Substitutions in an antibody against the DsbD N-terminal domain

The target is the thiol:disulfide interchange protein DsbD N-terminal domain-containing protein from Betaproteobacteria.

Target, whose residues carry no prefix: MKRLFTLLVVCCFSQAGANNLSNSNAEAFYRLSGKLIERNKLVLTYNIDHCCYIYKRSLSFNSLVAGAEISNVIFPTALQHKDEFFGDVEVYRGKLVIKMDVEISQAHQKLGALKLAAKHQGCSDEGICFLPEDNILSFSFLPGLD

Starting antibody Fv, with heavy (H:) and light (L:) chains each numbered sequentially: VH: EVQLVESGGGLVQPKGSLKLSCAASGFNFEVVYMNWVRQAPGKGLEWVARIRTKDQNYVTYYADSVKDRFTISRDDSQSMLYLQMNNLKTEDTAMYYCVRSGKAYWGQGTSVTVSS VL: DIQMTQSPASLSASVGETVTITCRASGNIRIWLAWFQQKQGKSPQLLVYNTNNLQDGVPSRFSGSGSGTQYSLKINSLQPEDFGSYYCQHYYSDRLTFGGGTKLEIK

Backbone model:
């Protein structure tokens, strides 16, 4: 995808928080962004290239910060698909929006940052699959005024 | 082992018709995009047509040089790929290959000669 | 449609030499690029897919690289069985195209 989409990802994450440091050609086909709302709701968006799809079963999200917990992950309805790698699977294409709850301890709210590990695996419609990828997203929010 | 075996080639006059077949084995044919590629004598490779899978509504694509004259089709129950060639021209003379997508495998080819 | 410009069209080299063949795409094909080898009188065979992944059974002296619009196939320590024709091909979109080919001949 174009540089414009990369810039949009950075803008959505409040700058240094948008982190696409995973290194692979898969990153260009699966662009992940996120938005932390009111310090308790996280909305993740995968923009999936037209070539490609993500396996629902491959998606997982973990906090990398000891004072933050992820829960209540809500996945949209998936598409049915059959491929040569896993047979009958559930997949996502295009824009995938995933919502979840975040509980951030008072100490971490004071630090103003949250880091998240997001895992995915996908394949091209050409019939070639990528290795599983880990993405690290950083979310900056203003610390509480004391 | 993946095998693709083409057949149906031969000598045909200009404006004639010919139907090529490709028998596939050794992989799950119904979930793989399939292609025809040709090679004129002494020349390079030219993609001819593609057909997607059932999940993708069997959508087809054609090179401009063959569009409206050639029809690609597939029979997933028999693992067969076809190429119906109508209104043939001398420039259609080539070795025709059946090629699967993904990690590509090629058949041995079937020869088509369009000559008066 | 994306055009593939392959160079050189022919190349002479001795056994033991290292050679590089290049392909340039007229538009960004990301990583969706394969290399094929075709020996005289035979069907093409896949060497490299997704830019740099070797097909099973292909010797490690073959390597692919590139991104965006520029791609290369490198053959280290040429062997007698490596002589023949080589083609790049993109599969970024359904309307595929091949490079014009490179004939690799023994010097």
């Amino acid at each position: 995808m174009k540089r414009l989409f990369t810039l949009l990802v950075v803008c959505c994450f409040s700058q240094a928080g948008a982190n696409n440091l995973s290194n692979s050609n898969a990153e260009a086909f699966y662009r992940l962004s996120g938005k932390l709302i009111e310090r308790n709701k996280l909305v993740l968006t995968y923009n999936i290239d037209h070539c490609c799809y993500i396996y629902k079963r491959s998606l997982s999200f973990n906090s990398l910060v000891a004072g933050a917990e992820i829960s209540n992950v809500i996945f949209p309805t998936a598409l049915q698909h059959k491929d040569e790698f896993f047979g009958d699977v559930e997949v996502y294409r295009g824009k995938l929006v995933i919502k979840m709850d975040v509980e951030i301890s008072q100490a971490h709210q004071k630090l103003g940052a949250l880091k998240l590990a997001a895992k995915h695996q996908g394949c091209s419609d050409e019939g070639i699959c990528f290795l599983p990828e880990d993405n690290i997203l950083s979310f900056s929010f203003l610390p509480g005024l004391d | 082992e993946v095998q693709l075996v083409e057949s149906g080639g031969g000598l045909v006059q200009p404006k004639g018709s010919l139907k090529l077949s490709c028998a596939a084995s050794g992989f799950n044919f119904e979930v793989v995009y399939m292609n025809w590629v040709r090679q004129a004598p002494g020349k390079g490779l030219e993609w001819v047509a593609r057909i997607r899978t059932k999940d993708q509504n069997y959508v087809t694509y054609y090179a401009d040089s063959v569009k409206d004259r050639f029809t690609i089709s597939r029979d997933d129950s028999q693992s067969m790929l076809y190429l119906q060639m109508n209104n043939l021209k001398t420039e259609d003379t080539a070795m025709y290959y059946c090629v699967r997508s993904g990690k590509a495998y090629w058949g041995q080819g079937t020869s088509v000669t369009v000559s008066s | 449609d994306i055009q593939m410009t392959q160079s050189p069209a022919s190349l002479s080299a001795s056994v033991g030499e290292t050679v590089t063949i290049t392909c340039r795409a007229s538009g960004n094909i990301r990583i969706w690029l394969a290399w094929f080898q075709q020996k005289q009188g035979k069907s093409p065979q896949l060497l490299v897919y997704n830019t740099n992944n070797l097909q099973d059974g292909v010797p490690s002296r073959f390597s692919g690289s590139g991104s965006g619009t520029q791609y290369s196939l490198k053959i280290n320590s040429l062997q007698p069985e490596d002589f023949g024709s080589y083609y790049c091909q993109h599969y970024y979109s359904d309307r595929l195209t091949f490079g014009g080919g490179t004939k690799l001949e023994i010097k």

Every structure and binding effect here is inferred by computation rather than observed.

Would you expect H:glycine 102 to glutamine, L:tryptophan 32 to tyrosine, L:asparagine 50 to valine and L:tyrosine 91 to lysine to help this antibody engage the target? No, they should hinder it greatly. In the parent sequence, H:Gly102 hydrogen-bonds backbone to backbone with Glu126, and L:Trp32 lies against Phe29, Cys51, Ser124 and Phe130. L:Asn50 and L:Tyr91 touch Ile128, the tyrosine also reaching Glu126. The variant cannot be placed reliably, and no single substitution can be blamed.

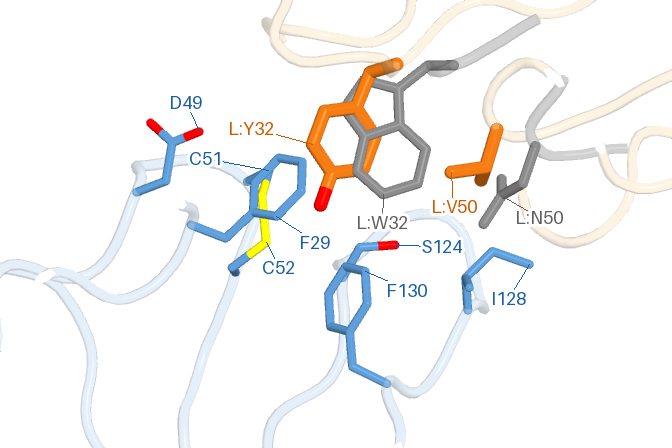
L:tryptophan 32 to tyrosine and L:asparagine 50 to valine near Phe29, Cys51 and Ile128, with old side chains gray, new ones orange and target residues blue. The close-ups each come from a single predicted structure, whose polar contacts are dashed; the text counts only contacts that most of the models share.

What is the expected effect of H:phenylalanine 27 to asparagine, H:glycine 102 to isoleucine, L:arginine 30 to lysine and L:isoleucine 31 to asparagine? Much weaker predicted binding, with no dependable pose. H:Phe27 only grazes Glu84, but L:Ile31 rests on Asn25 and Phe29. L:Arg30, beside it in CDR-L1, forms a salt bridge with Asp49, hydrogen-bonds to the Ala28 backbone and leans on Phe29. Keeping its positive charge is not enough to save this combination.

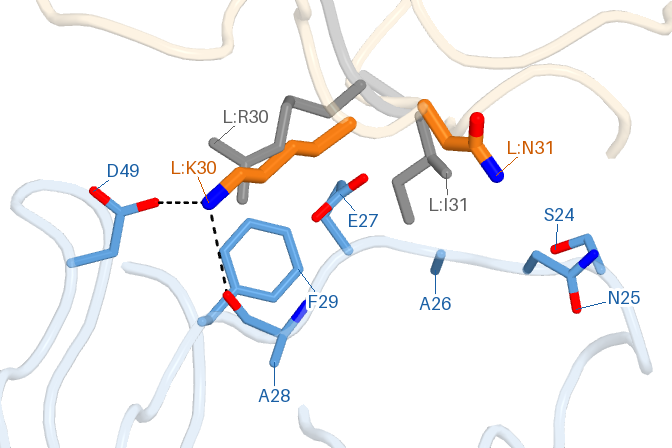
L:arginine 30 to lysine and L:isoleucine 31 to asparagine near Asn25, Phe29 and Asp49.

Do H:glutamine 56 to glutamate, H:glycine 102 to threonine, L:arginine 30 to glutamine and L:tyrosine 49 to phenylalanine undermine what the parent sequence does well? Yes, predicted binding suffers badly, and the pose is unresolved. H:Gln56 brushes Arg93 and Asp125, while the framework residue L:Tyr49 contacts Ile128. H:Gly102 is again replaced, and a side chain there may crowd its backbone's approach to Glu126, though this round cannot isolate that.

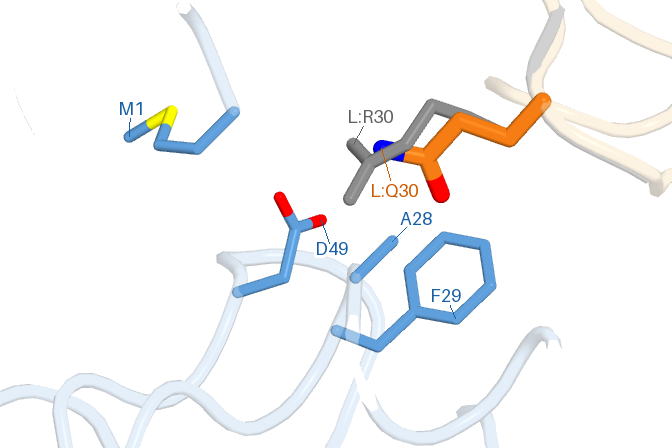
L:arginine 30 to glutamine, overlaid on the parent's pose, near Ala28, Phe29 and Asp49.

Does the H:valine 31 to leucine variant bind less or more avidly than the parent sequence? Less avidly, by prediction. H:Val31 in CDR-H1 fits against Lys82, Asp83 and Glu84, and with leucine no trustworthy arrangement emerges. Both are hydrophobic, so the longer side chain may simply be the wrong shape.

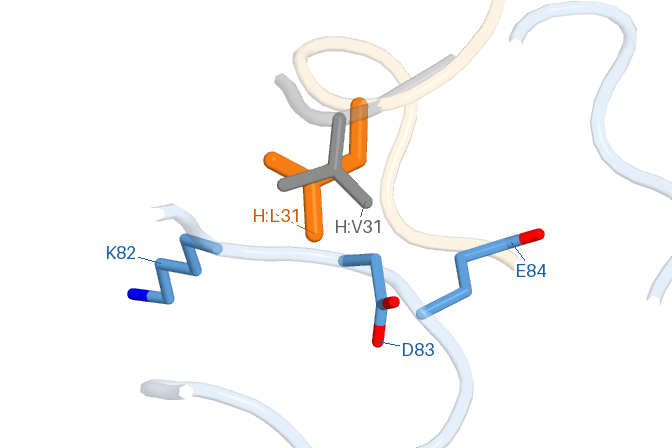
H:valine 31 to leucine beside Lys82, Asp83 and Glu84.

Should H:valine 31 to glutamine, H:arginine 50 to lysine, H:serine 101 to asparagine and H:glycine 102 to lysine help engagement? No, they are predicted to hinder it severely, leaving the placement uncertain. Besides the valine, these all concern Glu126: H:Arg50 forms a salt bridge with it, H:Ser101 skims it and H:Gly102 holds its backbone. Disturbing that cluster is a plausible cause, but the effects cannot be separated.

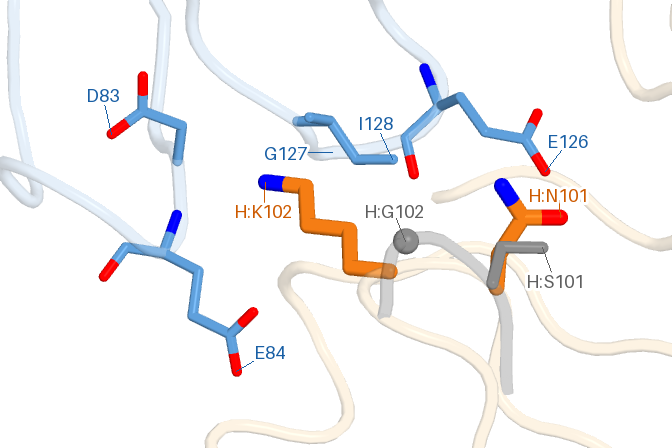
H:glycine 102 to lysine and H:serine 101 to asparagine, overlaid on the parent's pose, near Glu84, Glu126 and Ile128.

In short, what should H:glutamate 30 to serine, H:aspartate 55 to histidine, H:lysine 103 to phenylalanine and L:arginine 30 to leucine do to binding? They are expected to diminish it sharply, and no credible complex results. H:Glu30 pairs with Lys82, H:Asp55 hydrogen-bonds to His81 and the Lys82 backbone, and H:Lys103 only just reaches Ile128. Serine and leucine cannot replace the salt bridges to Lys82 and Asp49, which may contribute.

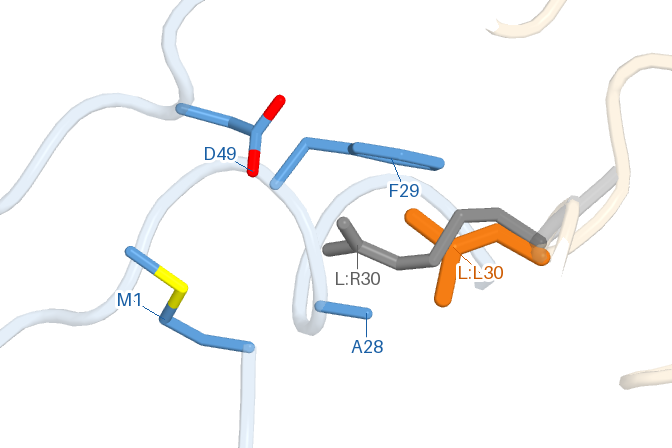
L:arginine 30 to leucine, overlaid on the parent's pose, near Ala28, Phe29 and Asp49.

Does L:arginine 30 to glutamate undermine the parent sequence? No, its predicted binding roughly keeps pace. The glutamate gives up the Asp49 salt bridge and the Ala28 hydrogen bond, and puts a negative charge near Asp49. It still lies on Phe29, however, and L:Ile31 gains contact with Phe130, perhaps in compensation. The salt bridge seems dispensable, but with no gain, the arginine stays.

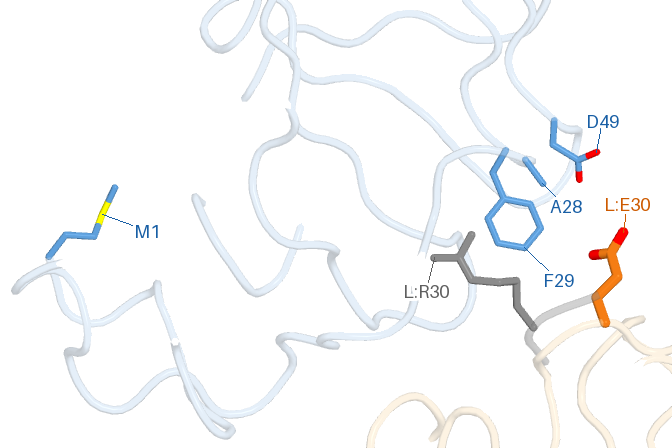
L:arginine 30 to glutamate near Ala28, Phe29 and Asp49.

Is L:arginine 30 to methionine a less or a more avid binder? Far less avid in the prediction, with no settled pose. Losing the positive charge cannot be the whole reason, since glutamate is tolerated. The position may prefer a charged side chain of either sign, but the contacts do not explain the difference.

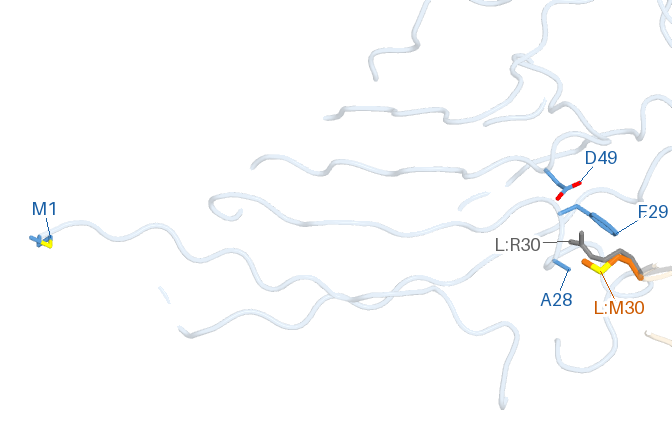
L:arginine 30 to methionine near Ala28, Phe29 and Asp49.

Would you expect L:leucine 96 to tryptophan to help the antibody engage? Yes, it should help. The leucine in CDR-L3 makes no lasting contact, whereas tryptophan reaches Glu126, resting against it and forming a hydrogen bond. Its larger ring, with an NH donor, seems well suited to an acidic partner. L:Arg30 also gains a salt bridge to Glu27. This variant becomes the parent sequence.

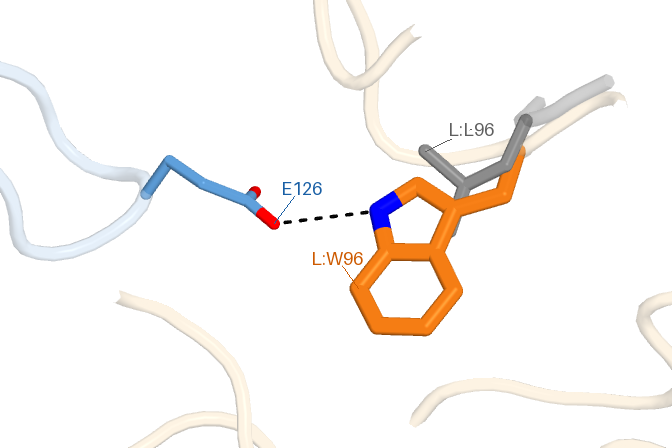
L:leucine 96 to tryptophan beside Glu126.

What effect should we expect from H:arginine 50 to methionine? A large loss of predicted binding. Methionine is long but uncharged, so it cannot maintain the salt bridge from CDR-H2 to Glu126, and the antibody no longer docks convincingly. Since this substitution stands alone, it suggests that the arginine is an anchor.

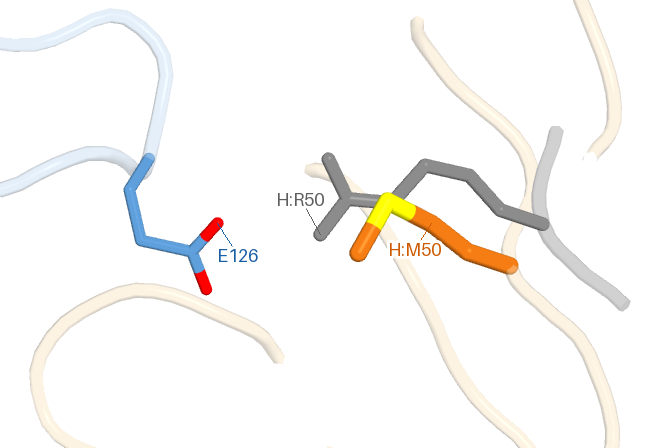
H:arginine 50 to methionine beside Glu126.

Does L:tryptophan 32 to phenylalanine undermine the parent's strengths? No, it is predicted to build on them. The smaller ring keeps the contacts with Phe29, Cys51, Ser124 and Phe130. Meanwhile L:Tyr92 gains a hydrogen bond to Asp49, and L:Tyr49 is again seen against Ile128. Perhaps less bulk lets the light chain settle more closely on this largely nonpolar patch. The phenylalanine joins L:Trp96 in the parent sequence.

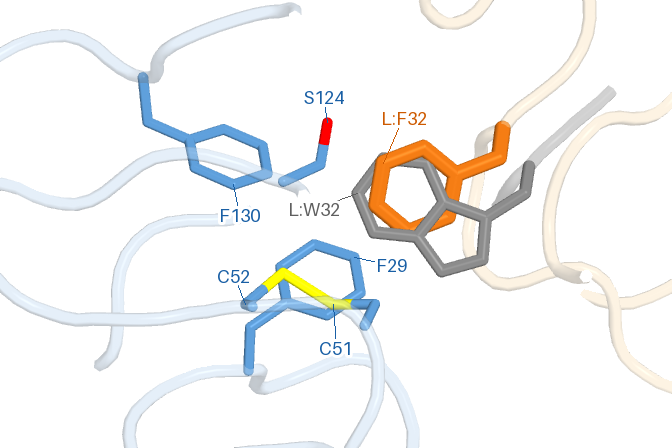
L:tryptophan 32 to phenylalanine near Phe29, Cys51, Ser124 and Phe130.

Does H:aspartate 55 to serine bind less or more avidly than this parent? Less avidly, as modelled. Serine touches and hydrogen-bonds to His81 but loses the bond to the Lys82 backbone. H:Tyr33 and H:Arg52 gain polar links to Asp125, yet H:Arg52 also nears the like-charged Arg93, and the packing of L:Tyr49 on Ile128 and L:Trp96 on Glu126 disappears. In this setting the losses apparently outweigh the gains, and the aspartate stays.

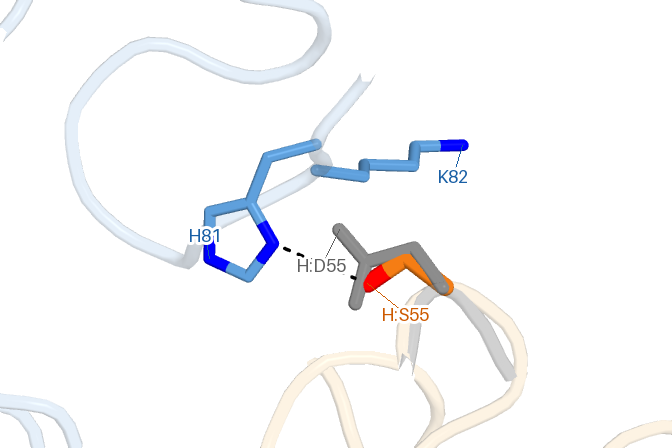
H:aspartate 55 to serine near His81 and Lys82, with the parent overlaid on the new pose.

Would you expect L:tyrosine 91 to serine to help? No, predicted engagement is about the same. Serine retains the contact with Glu126 but lets go of Ile128, while L:Ile31 picks up Glu27. The ring appears unnecessary, and the parent sequence is unchanged.

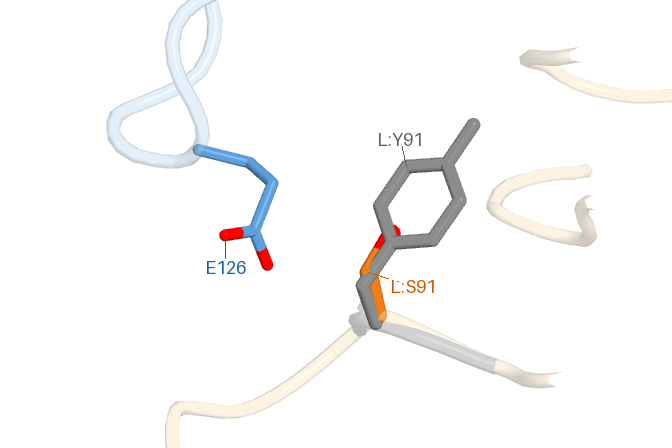
L:tyrosine 91 to serine beside Glu126, with the parent overlaid on the new pose.

What is the expected effect of H:tyrosine 33 to leucine, H:aspartate 55 to serine, L:asparagine 50 to methionine and L:tyrosine 91 to serine? They are expected to enhance binding, and are kept. H:Leu33 only grazes Asp125 and Glu126, whereas the tyrosine lay against Asp125. H:Arg52 now rests on Asp125 and forms a salt bridge with it. H:Ser55 holds His81, joined by H:Gln56, and L:Ser91 touches Glu126. L:Met50 preserves the contact with Ile128, offering it a more hydrophobic partner. Packing of L:Phe32 on Phe130 and L:Trp96 on Glu126 is lost. Alone, H:Ser55 is unfavorable and L:Ser91 neutral, so context seems to matter, and no one substitution earns the credit.

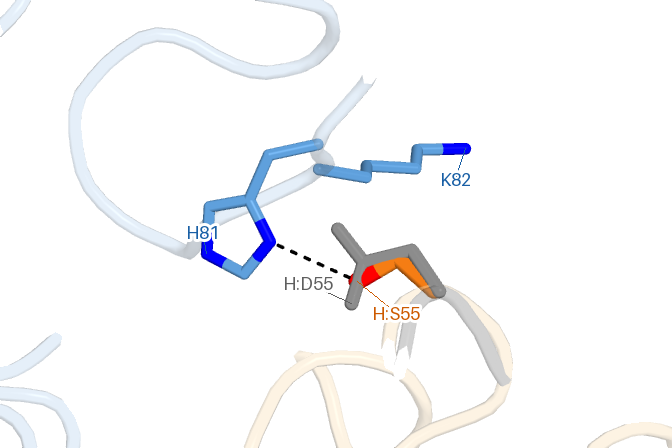
H:aspartate 55 to serine near His81 and Lys82, with the parent overlaid on the new pose.

That variant is the best overall, with a confidently modelled interface and far better predicted binding than the start. It carries H:Leu33, H:Ser55, L:Phe32, L:Met50, L:Ser91 and L:Trp96.

Final sequence: VH: EVQLVESGGGLVQPKGSLKLSCAASGFNFEVVLMNWVRQAPGKGLEWVARIRTKSQNYVTYYADSVKDRFTISRDDSQSMLYLQMNNLKTEDTAMYYCVRSGKAYWGQGTSVTVSS VL: DIQMTQSPASLSASVGETVTITCRASGNIRIFLAWFQQKQGKSPQLLVYMTNNLQDGVPSRFSGSGSGTQYSLKINSLQPEDFGSYYCQHSYSDRWTFGGGTKLEIK

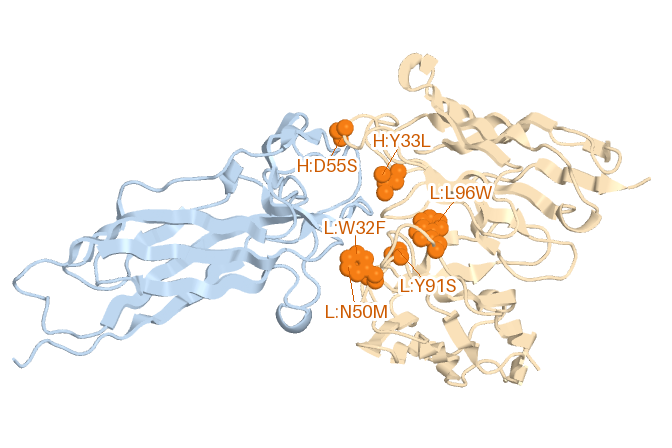
The final complex, with the target pale blue, the antibody pale orange and side chains that differ from the start as orange spheres.

So what does this target want? The predictions favor surrounding its acidic loop: H:Arg50 for charge and L:Trp96 as a hydrogen-bond donor at Glu126, H:Gly102 along that residue's backbone, and H:Arg52 at Asp125. They favor a compact aromatic ring, L:Phe32, against Phe29 and Cys51, with L:Tyr49 and L:Met50 covering Ile128 and L:Tyr92 bonding to Asp49 and His50. From His81 to Glu84, the favored design uses a small polar H:Ser55, a short H:Val31, and the opposite charges of H:Glu30 for Lys82 and H:Arg100 for Glu84.

The predictions argue against methionine in place of H:Arg50 or L:Arg30, lengthening H:Val31, and introducing H:Ser55 alone. Replacing H:Gly102 also looks risky, though it is only ever changed alongside other residues.